Scientist: The target is a nicotinamide-nucleotide amidohydrolase family protein from Eubacteriales.

Target sequence: MINVDIVKKLIDKKIRITTMESCTGGFLISSITDVEGASNITDGGFVTYSNKQKIAMGVSEETIKTYGVYSSETAAKMAEVCKIKMGSNIGIGVTGTLSNVDINNKDSVQGEVYFSIKYDEKPIVSKKINVPIDTRHEQKKFIVNSILKELDKLL

Starting nanobody, numbered sequentially: QVQLQESGGGLVQAGGSLRLSCAASGSLSNLDQIGWYRQAPGKQRELVAHSIDDDLAAYADSVKGRFTISRDNAKNTVYLQMNSLKPEDTAVYYCNAQVWTPYGTPYDYWGQGTQVTVSS

In silico complex, binder last:
């Protein structure tokens, strides 16, 4: 399992990780904490399911206004904010639209998901993935596994 | 610059099978994501199958259990095996690839499409 391999690497290298999730609803941090010993490498993560909550947690309102909440720029800011707040080596931000277009946000495109990984002072890694129409659970699983595979390349 | 070339479309009776191919101009290891989309007349283009690597794929609910995406890295080719075809699978099928850059902005590449027609 990719999450088991990743957590073992983080423990061995003494690397701490945190997350700020929107569309995945906590599945990313849950996949990490499923692994025994995860308390050695994470204090947890954040679920910011609304624009208001993202702003309250420190994602710049200007970033959301300028680039939209479903964007690489917003995912990058989510990654940076959670990393700083937790004092972690790695922060991961994920935002996007899974099922229905969010008519309250013009940048909403069904099945488009953005995630960013910030690792120490390295250049941020930002990706866009497309998710087919499916149950929300299956969509979240695919997104989480995609993120973990990209994280694995950085370790 | 990635060029994508689809093949394998055609006319098939309901219940039949087809295998679509998407040949890439470079190594598949340079493609971060590759997927198959389809567009029926008068409908929006929809993502049918998406592959991140050899063992991570997602499928639209409408094709689960019937369609399988796979890769042949030696031939730089991605396949869509379509079984138990239905008339509602009739569409132009497009191959799409994304190439992530060091700066995080992906490039999208599209093939020209291949027609699949399923007769009843």
């Amino acid at each position: 399992m990719i999450n088991v391999d990743i957590v073992k690497k983080l423990i061995d290298k003494k690397i701490r990780i945190t997350t700020m999730e929107s569309c995945t609803g906590g599945f990313l941090i849950s996949s990490i904490t499923d692994v025994e010993g995860a308390s050695n490498i994470t204090d947890g993560g954040f679920v910011t399911y609304s624009n208001k909550q993202k702003i309250a947690m420190g994602v710049s309102e200007e970033t959301i206004k300028t680039y939209g909440v479903y964007s690489s720029e917003t995912a990058a800011k989510m990654a940076e904010v959670c990393k700083i707040k937790m004092g972690s080596n790695i922060g991961i931000g994920v935002t996007g639209t899974l099922s229905n277009v969010d008519i309250n946000n013009k940048d909403s495109v069904q099945g488009e998901v953005y995630f960013s990984i910030k690792y120490d002072e390295k250049p941020i890694v930002s990706k866009k993935i497309n998710v087919p129409i499916d149950t929300r659970h299956e969509q979240k699983k695919f997104i989480v596994n995609s993120i973990l595979k990209e994280l694995d390349k950085l370790l | 610059q990635v060029q994508l070339q689809e093949s394998g479309g055609g006319l098939v009776q309901a219940g039949g099978s087809l295998r679509l191919s998407c040949a890439a101009s470079g190594s598949l290891s340079n493609l971060d994501q590759i997927g198959w989309y389809r567009q029926a007349p008068g409908k929006q283009r929809e993502l049918v199958a998406h592959s991140i690597d050899d063992d991570l794929a997602a499928y639209a609910d409408s094709v689960k259990g019937r369609f399988t995406i796979s890769r042949d890295n030696a031939k730089n080719t991605v396949y869509l095996q379509m079984n138990s075809l239905k008339p509602e699978d009739t569409a132009v099928y497009y191959c799409n690839a994304q190439v992530w850059t060091p700066y995080g902005t992906p490039y999208d590449y599209w093939g020209q499409g291949t027609q699949v027609t399923v007769s009843s």

Colleague: All the structures and binding outcomes are computed, and none has been measured.

Scientist: The first round makes D32E/Y59I, in the binder's CDR1 and CDR2. The starting design has no dependable pose, so the old contacts are unknown. Would this variant hurt the binder's grip?

Colleague: Yes, it is predicted to weaken binding. Its pose is also uncertain, so contacts can't explain why. The starting design remains our reference, the best so far.

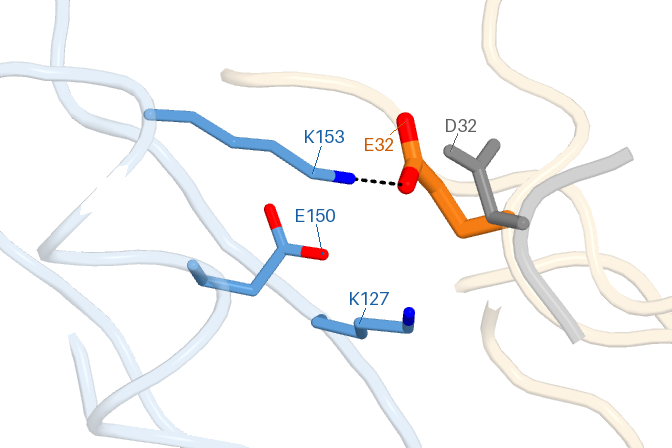
D32E near target K127, E150 and K153, with the old side chain gray, the new one orange and target residues blue. Dashes in these pictures mark polar contacts in a single prediction; the discussion ignores those that don't recur across predictions.

Scientist: Again with no known contacts, would you expect A57I/Q98M, in CDR2 and CDR3, to loosen the hold?

Colleague: No, the predicted hold tightens greatly, and both substitutions enter the reference. A pose emerges in which I57 brushes the target's helix residue F142, and M98 grazes K128 and N130 on a target strand. Such light contacts hardly explain the gain, and neither substitution can be credited alone.

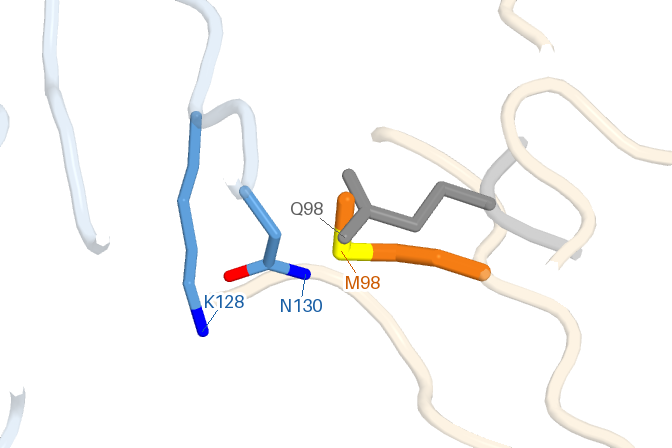
Q98M beside target K128 and N130.

Scientist: The binder's P106, in CDR3, rests against target K128. Does P106A leave the target bound more firmly than the reference does?

Colleague: No, less firmly in the prediction, so proline stays. A106 has no lasting contact, and the binder's I52 loses its packing on target I129. Proline's ring probably provides a surface for the lysine while stiffening the loop.

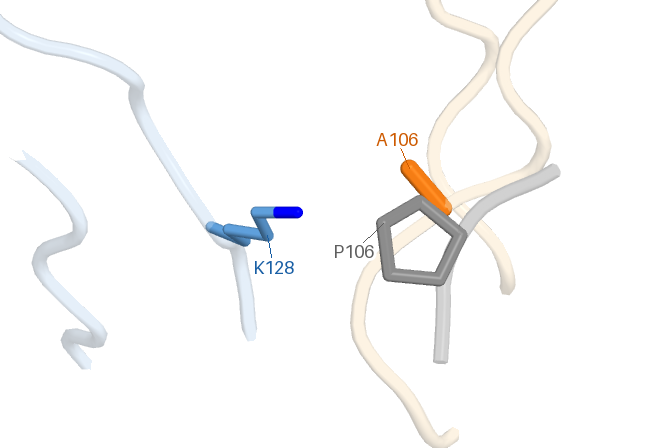
P106A beside target K128.

Scientist: In CDR3, W100 lies against target K127 and E150 and hydrogen-bonds to the K128 backbone, while Y103 has no regular contact. Would W100M/Y103P hurt the grip?

Colleague: No, predicted binding holds about steady, and the reference stands. M100 packs against K127 and K128, and P103 skims target S126. The binder's D32 and D108 gain salt bridges to K127 and K128, respectively, and its hydrogen bond to N130 passes from Y37 to Q33. Gains and losses may cancel.

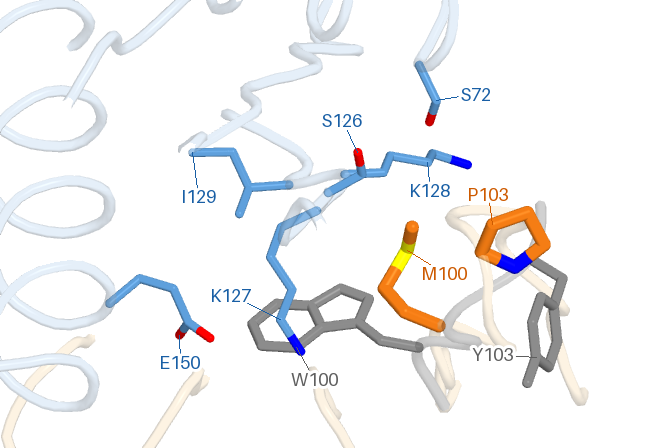
W100M/Y103P with target S126, K127, K128 and E150.

Scientist: Take W100 again with its neighbor V99, which has no consistent target contact. Would V99R/W100M loosen the hold?

Colleague: No, the modelled hold tightens, and both are carried forward. M100 lies against target K127, which gains a salt bridge with the binder's D32. That bridge also appeared in the previous round without a net gain, and R99 makes no stable contact, so the cause is unclear.

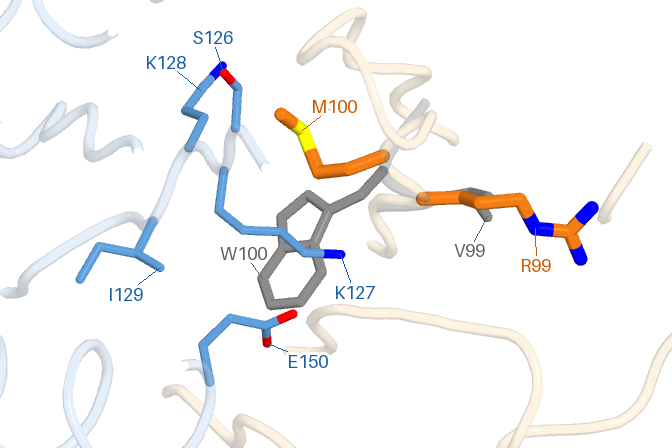
V99R/W100M with target K127, K128 and E150.

Scientist: H50, in CDR2, presses on target N130 and hydrogen-bonds to its backbone. Is the target bound more firmly with H50T?

Colleague: Yes, far more firmly by prediction, making this the new reference. T50 nestles against target P132 and F142. The binder's Q33 now packs against N130, giving up its contacts with K128 and I129. I infer that the smaller side chain lets the binder settle closer against the nonpolar proline and phenylalanine rings.

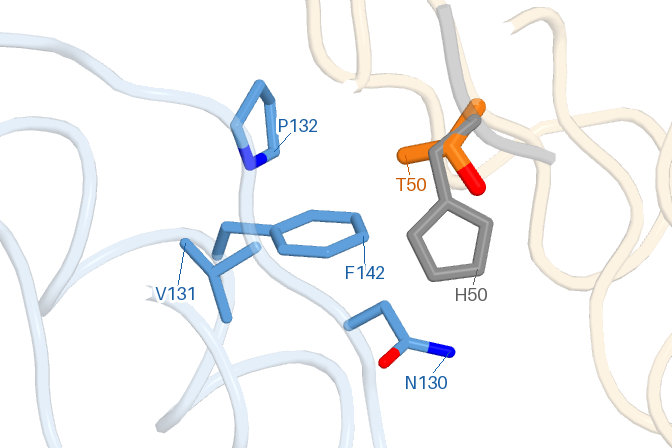
H50T with target N130, P132 and F142.

Scientist: Q33, in CDR1, also hydrogen-bonds to the N130 backbone. L56, in CDR2, lies along the target helix at F142, N145, S146 and K149. Would Q33P/L56I hurt the grip?

Colleague: Yes, predicted binding weakens sharply, and the pair is dropped. P33 only grazes K128 and I129, and I56 misses S146. New contacts elsewhere, including a bond from binder Y37 to N130, don't compensate. Proline cannot donate a hydrogen bond and isoleucine branches closer to the backbone, so either could be responsible.

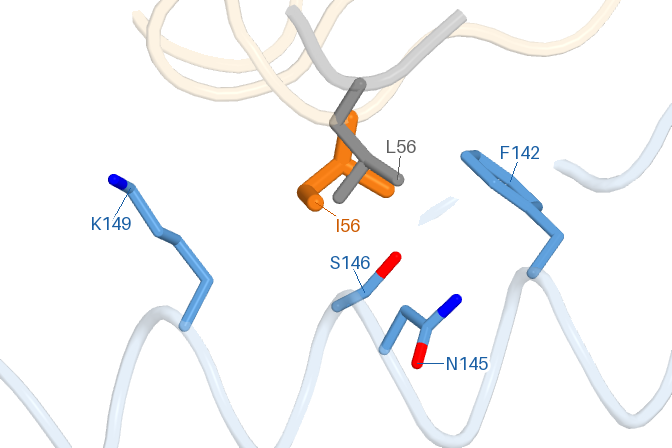
L56I with target F142, N145, S146 and K149.

Scientist: T50 sits against target P132 and F142, and I57 just reaches F142. Would you expect T50M/I57L to loosen the hold?

Colleague: Yes, it loosens in the prediction, so we keep the reference. L57 brushes F142 as before, but M50 loses P132 and only skims N130 and F142. Methionine may be too long here, though the pairing leaves that unproven.

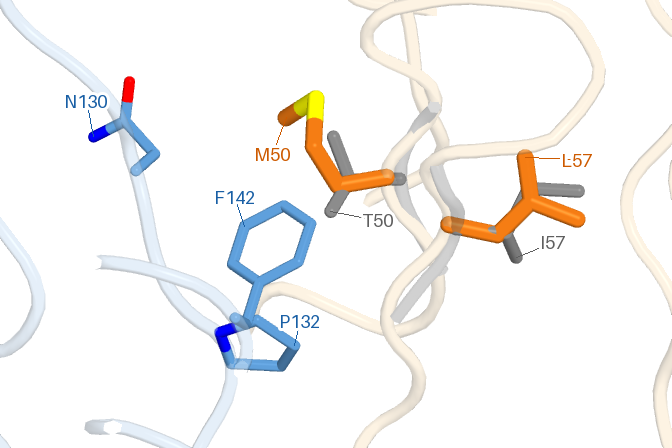
T50M/I57L with target N130, P132 and F142.

Scientist: A58, in CDR2, also meets target P132 and F142, while M100 rests on K127 and K128. Does A58F/M100V bind the target more firmly?

Colleague: No, it is predicted to bind much less firmly and is discarded. No reliable pose remains. Phenylalanine might crowd a space that fits alanine, or valine might fall short of the lysines.

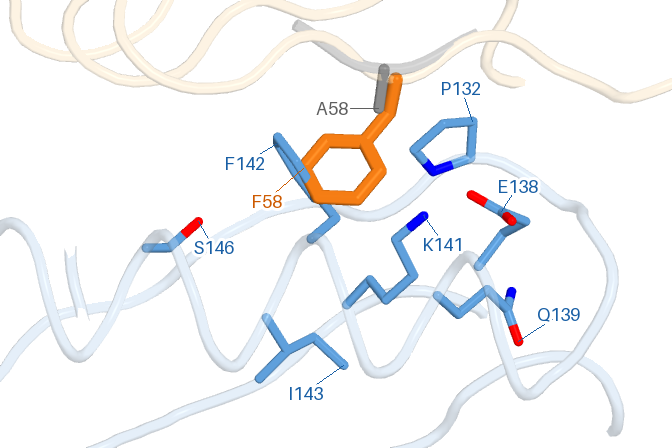
A58F laid onto the reference pose, near target P132, E138 and F142.

Scientist: In CDR2, I52 packs against target I129 and F142, and Y59 lightly touches the loop from P132 to D134. Would I52L/Y59F hurt the grip?

Colleague: No, computed binding is about the same, and the reference stays. L52 keeps F142 but loses I129, while F59 grazes the same loop, suggesting the hydroxyl matters little. New contacts from binder M98 to K128 and from the G104 backbone to S72 may offset the loss.

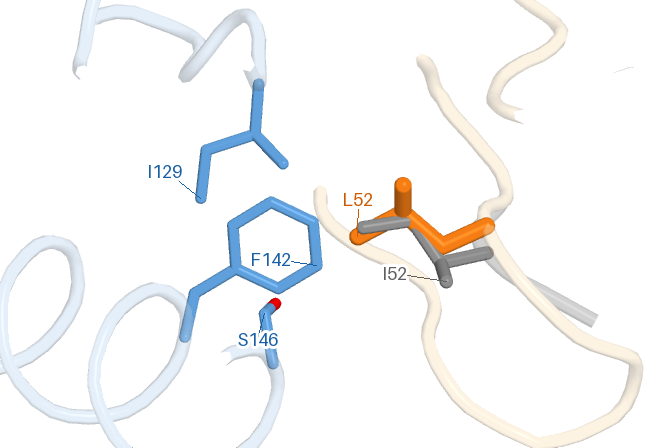
I52L with target I129, F142 and S146.

Scientist: G104, in CDR3, skims target S72 and S126. Changing it along with that same I52, would I52T/G104R loosen the hold?

Colleague: No, the predicted hold is essentially unchanged, so neither is kept. T52 retains F142 alone, and R104 lies against S126. The binder's D53 and D55 lose their salt bridges to target K149, and D53 pairs with K153 instead, near the like-charged E150. Those charge pairings seem able to rearrange.

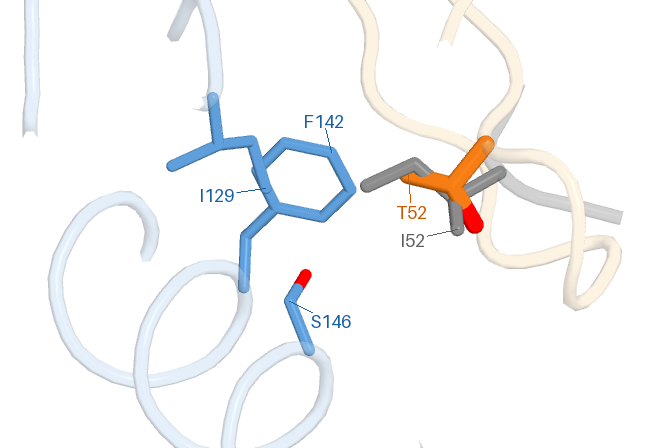
I52T with target I129, F142 and S146.

Scientist: With I52 on target I129 and F142, and L56 along the helix, does I52H/L56Y leave the target bound more firmly?

Colleague: No, far less firmly in the prediction, and we set it aside. There is no trustworthy pose to inspect. Both substitutions put rings where aliphatic side chains fitted, so crowding is plausible, but I can't assign it to either.

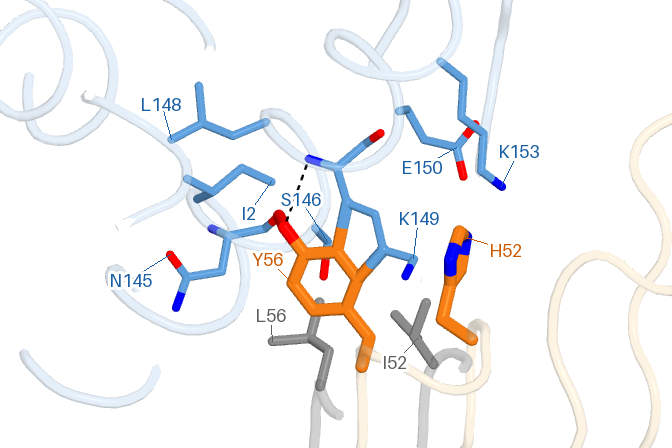
I52H/L56Y with target N145, S146, K149 and E150.

Scientist: I57 has only a glancing contact with target F142, as G104 has with S72 and S126. Would I57D/G104R hurt the grip?

Colleague: No, binding is expected to hold roughly steady, leaving the reference in place. D57 still brushes F142, R104 packs against target I124 and S126, and binder D53 gains a salt bridge to K153. Position 57 probably lies at the interface's edge, where a charge can stay in water.

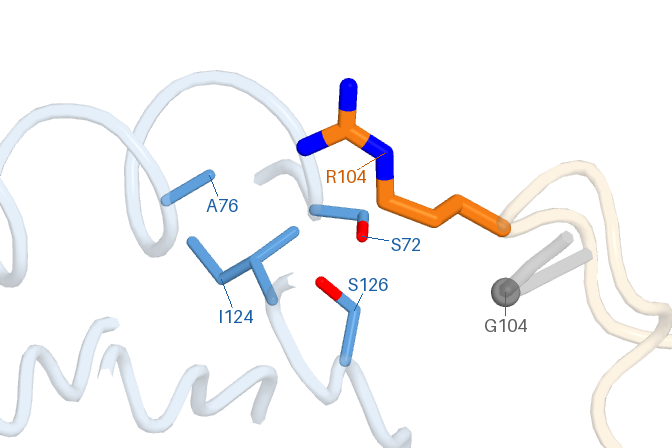
G104R with target S72, I124 and S126.

Scientist: Back to A58, against target P132 and F142. Would you expect A58T to loosen the hold?

Colleague: No, the modelled hold barely changes, and alanine stays. T58 meets both residues, though the binder's T50 loses P132. There appears to be room for a little extra bulk, without benefit.

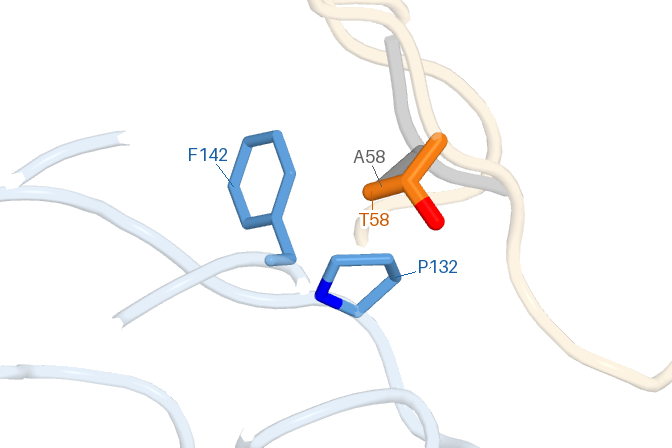
A58T with target P132 and F142.

Scientist: T50 contacts target P132 and F142, and M100 contacts K127 and K128. Does T50H/M100Y bind more firmly?

Colleague: No, much less firmly by prediction, so neither is adopted. Y100 rests on K127 and hydrogen-bonds to the K128 backbone. H50 trades P132 for N130, and the binder's Q33 shifts from N130 to K128. This largely undoes the arrangement gained with H50T, so histidine is the likelier cause, though tyrosine may contribute.

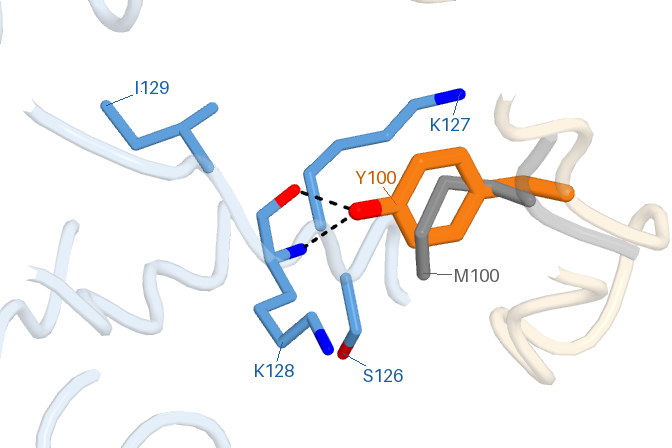
M100Y with target S126, K127, K128 and I129.

Scientist: At that same contact with P132 and F142, would T50K alone hurt the grip?

Colleague: Yes, predicted binding weakens greatly, and no credible pose remains. A long, charged side chain probably suits this tight, nonpolar site poorly. Threonine stays.

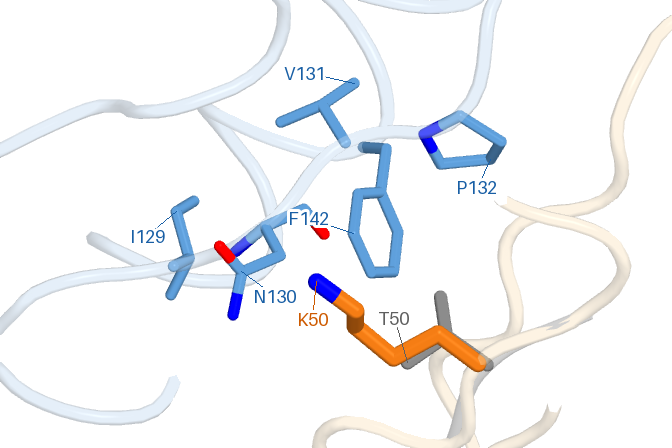
T50K laid onto the reference pose, near target N130, P132 and F142.

Scientist: Which design is best overall?

Colleague: The reference carrying H50T/A57I/Q98M/V99R/W100M. It has a confidently modelled interface and is predicted to bind far better than the start.

Its sequence is: QVQLQESGGGLVQAGGSLRLSCAASGSLSNLDQIGWYRQAPGKQRELVATSIDDDLIAYADSVKGRFTISRDNAKNTVYLQMNSLKPEDTAVYYCNAMRMTPYGTPYDYWGQGTQVTVSS

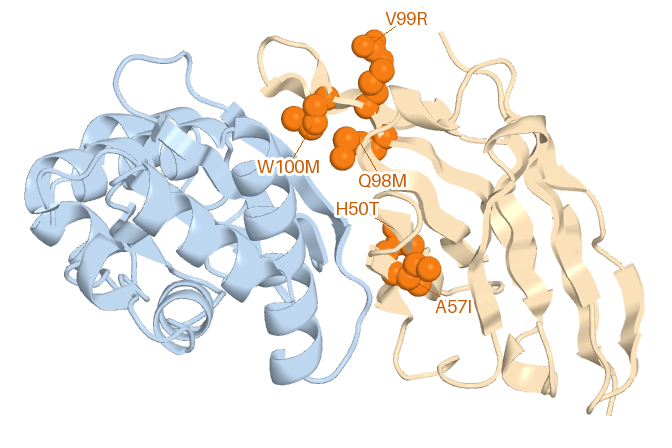
The whole final complex, with the target pale blue, the binder pale orange and side chains that differ from the start as orange spheres.

Scientist: So what does this target want from a binder?

Colleague: The predictions favor compact side chains around target P132 and F142: threonine at binder position 50, alanine or threonine at 58, and isoleucine at 52, where leucine and threonine also seem tolerated. L56 covers the helix, and framework L47 packs against target N130 to P132.

Along the target strand, they favor Q33 hydrogen-bonding to the N130 backbone, with M100 and especially P106 against the lysines. Salt bridges surround this packing: binder D32 to K127, D53 and D55 to K149, and K64 to D134. Binder D61 adds a backbone hydrogen bond to target I133.

The clearest things to avoid are long or bulky residues at 50 and alanine at 106. Proline at 33, rings at 52, 56 or 58, isoleucine at 56, and valine or tyrosine at 100 are also suspect, though each was tried only alongside another substitution.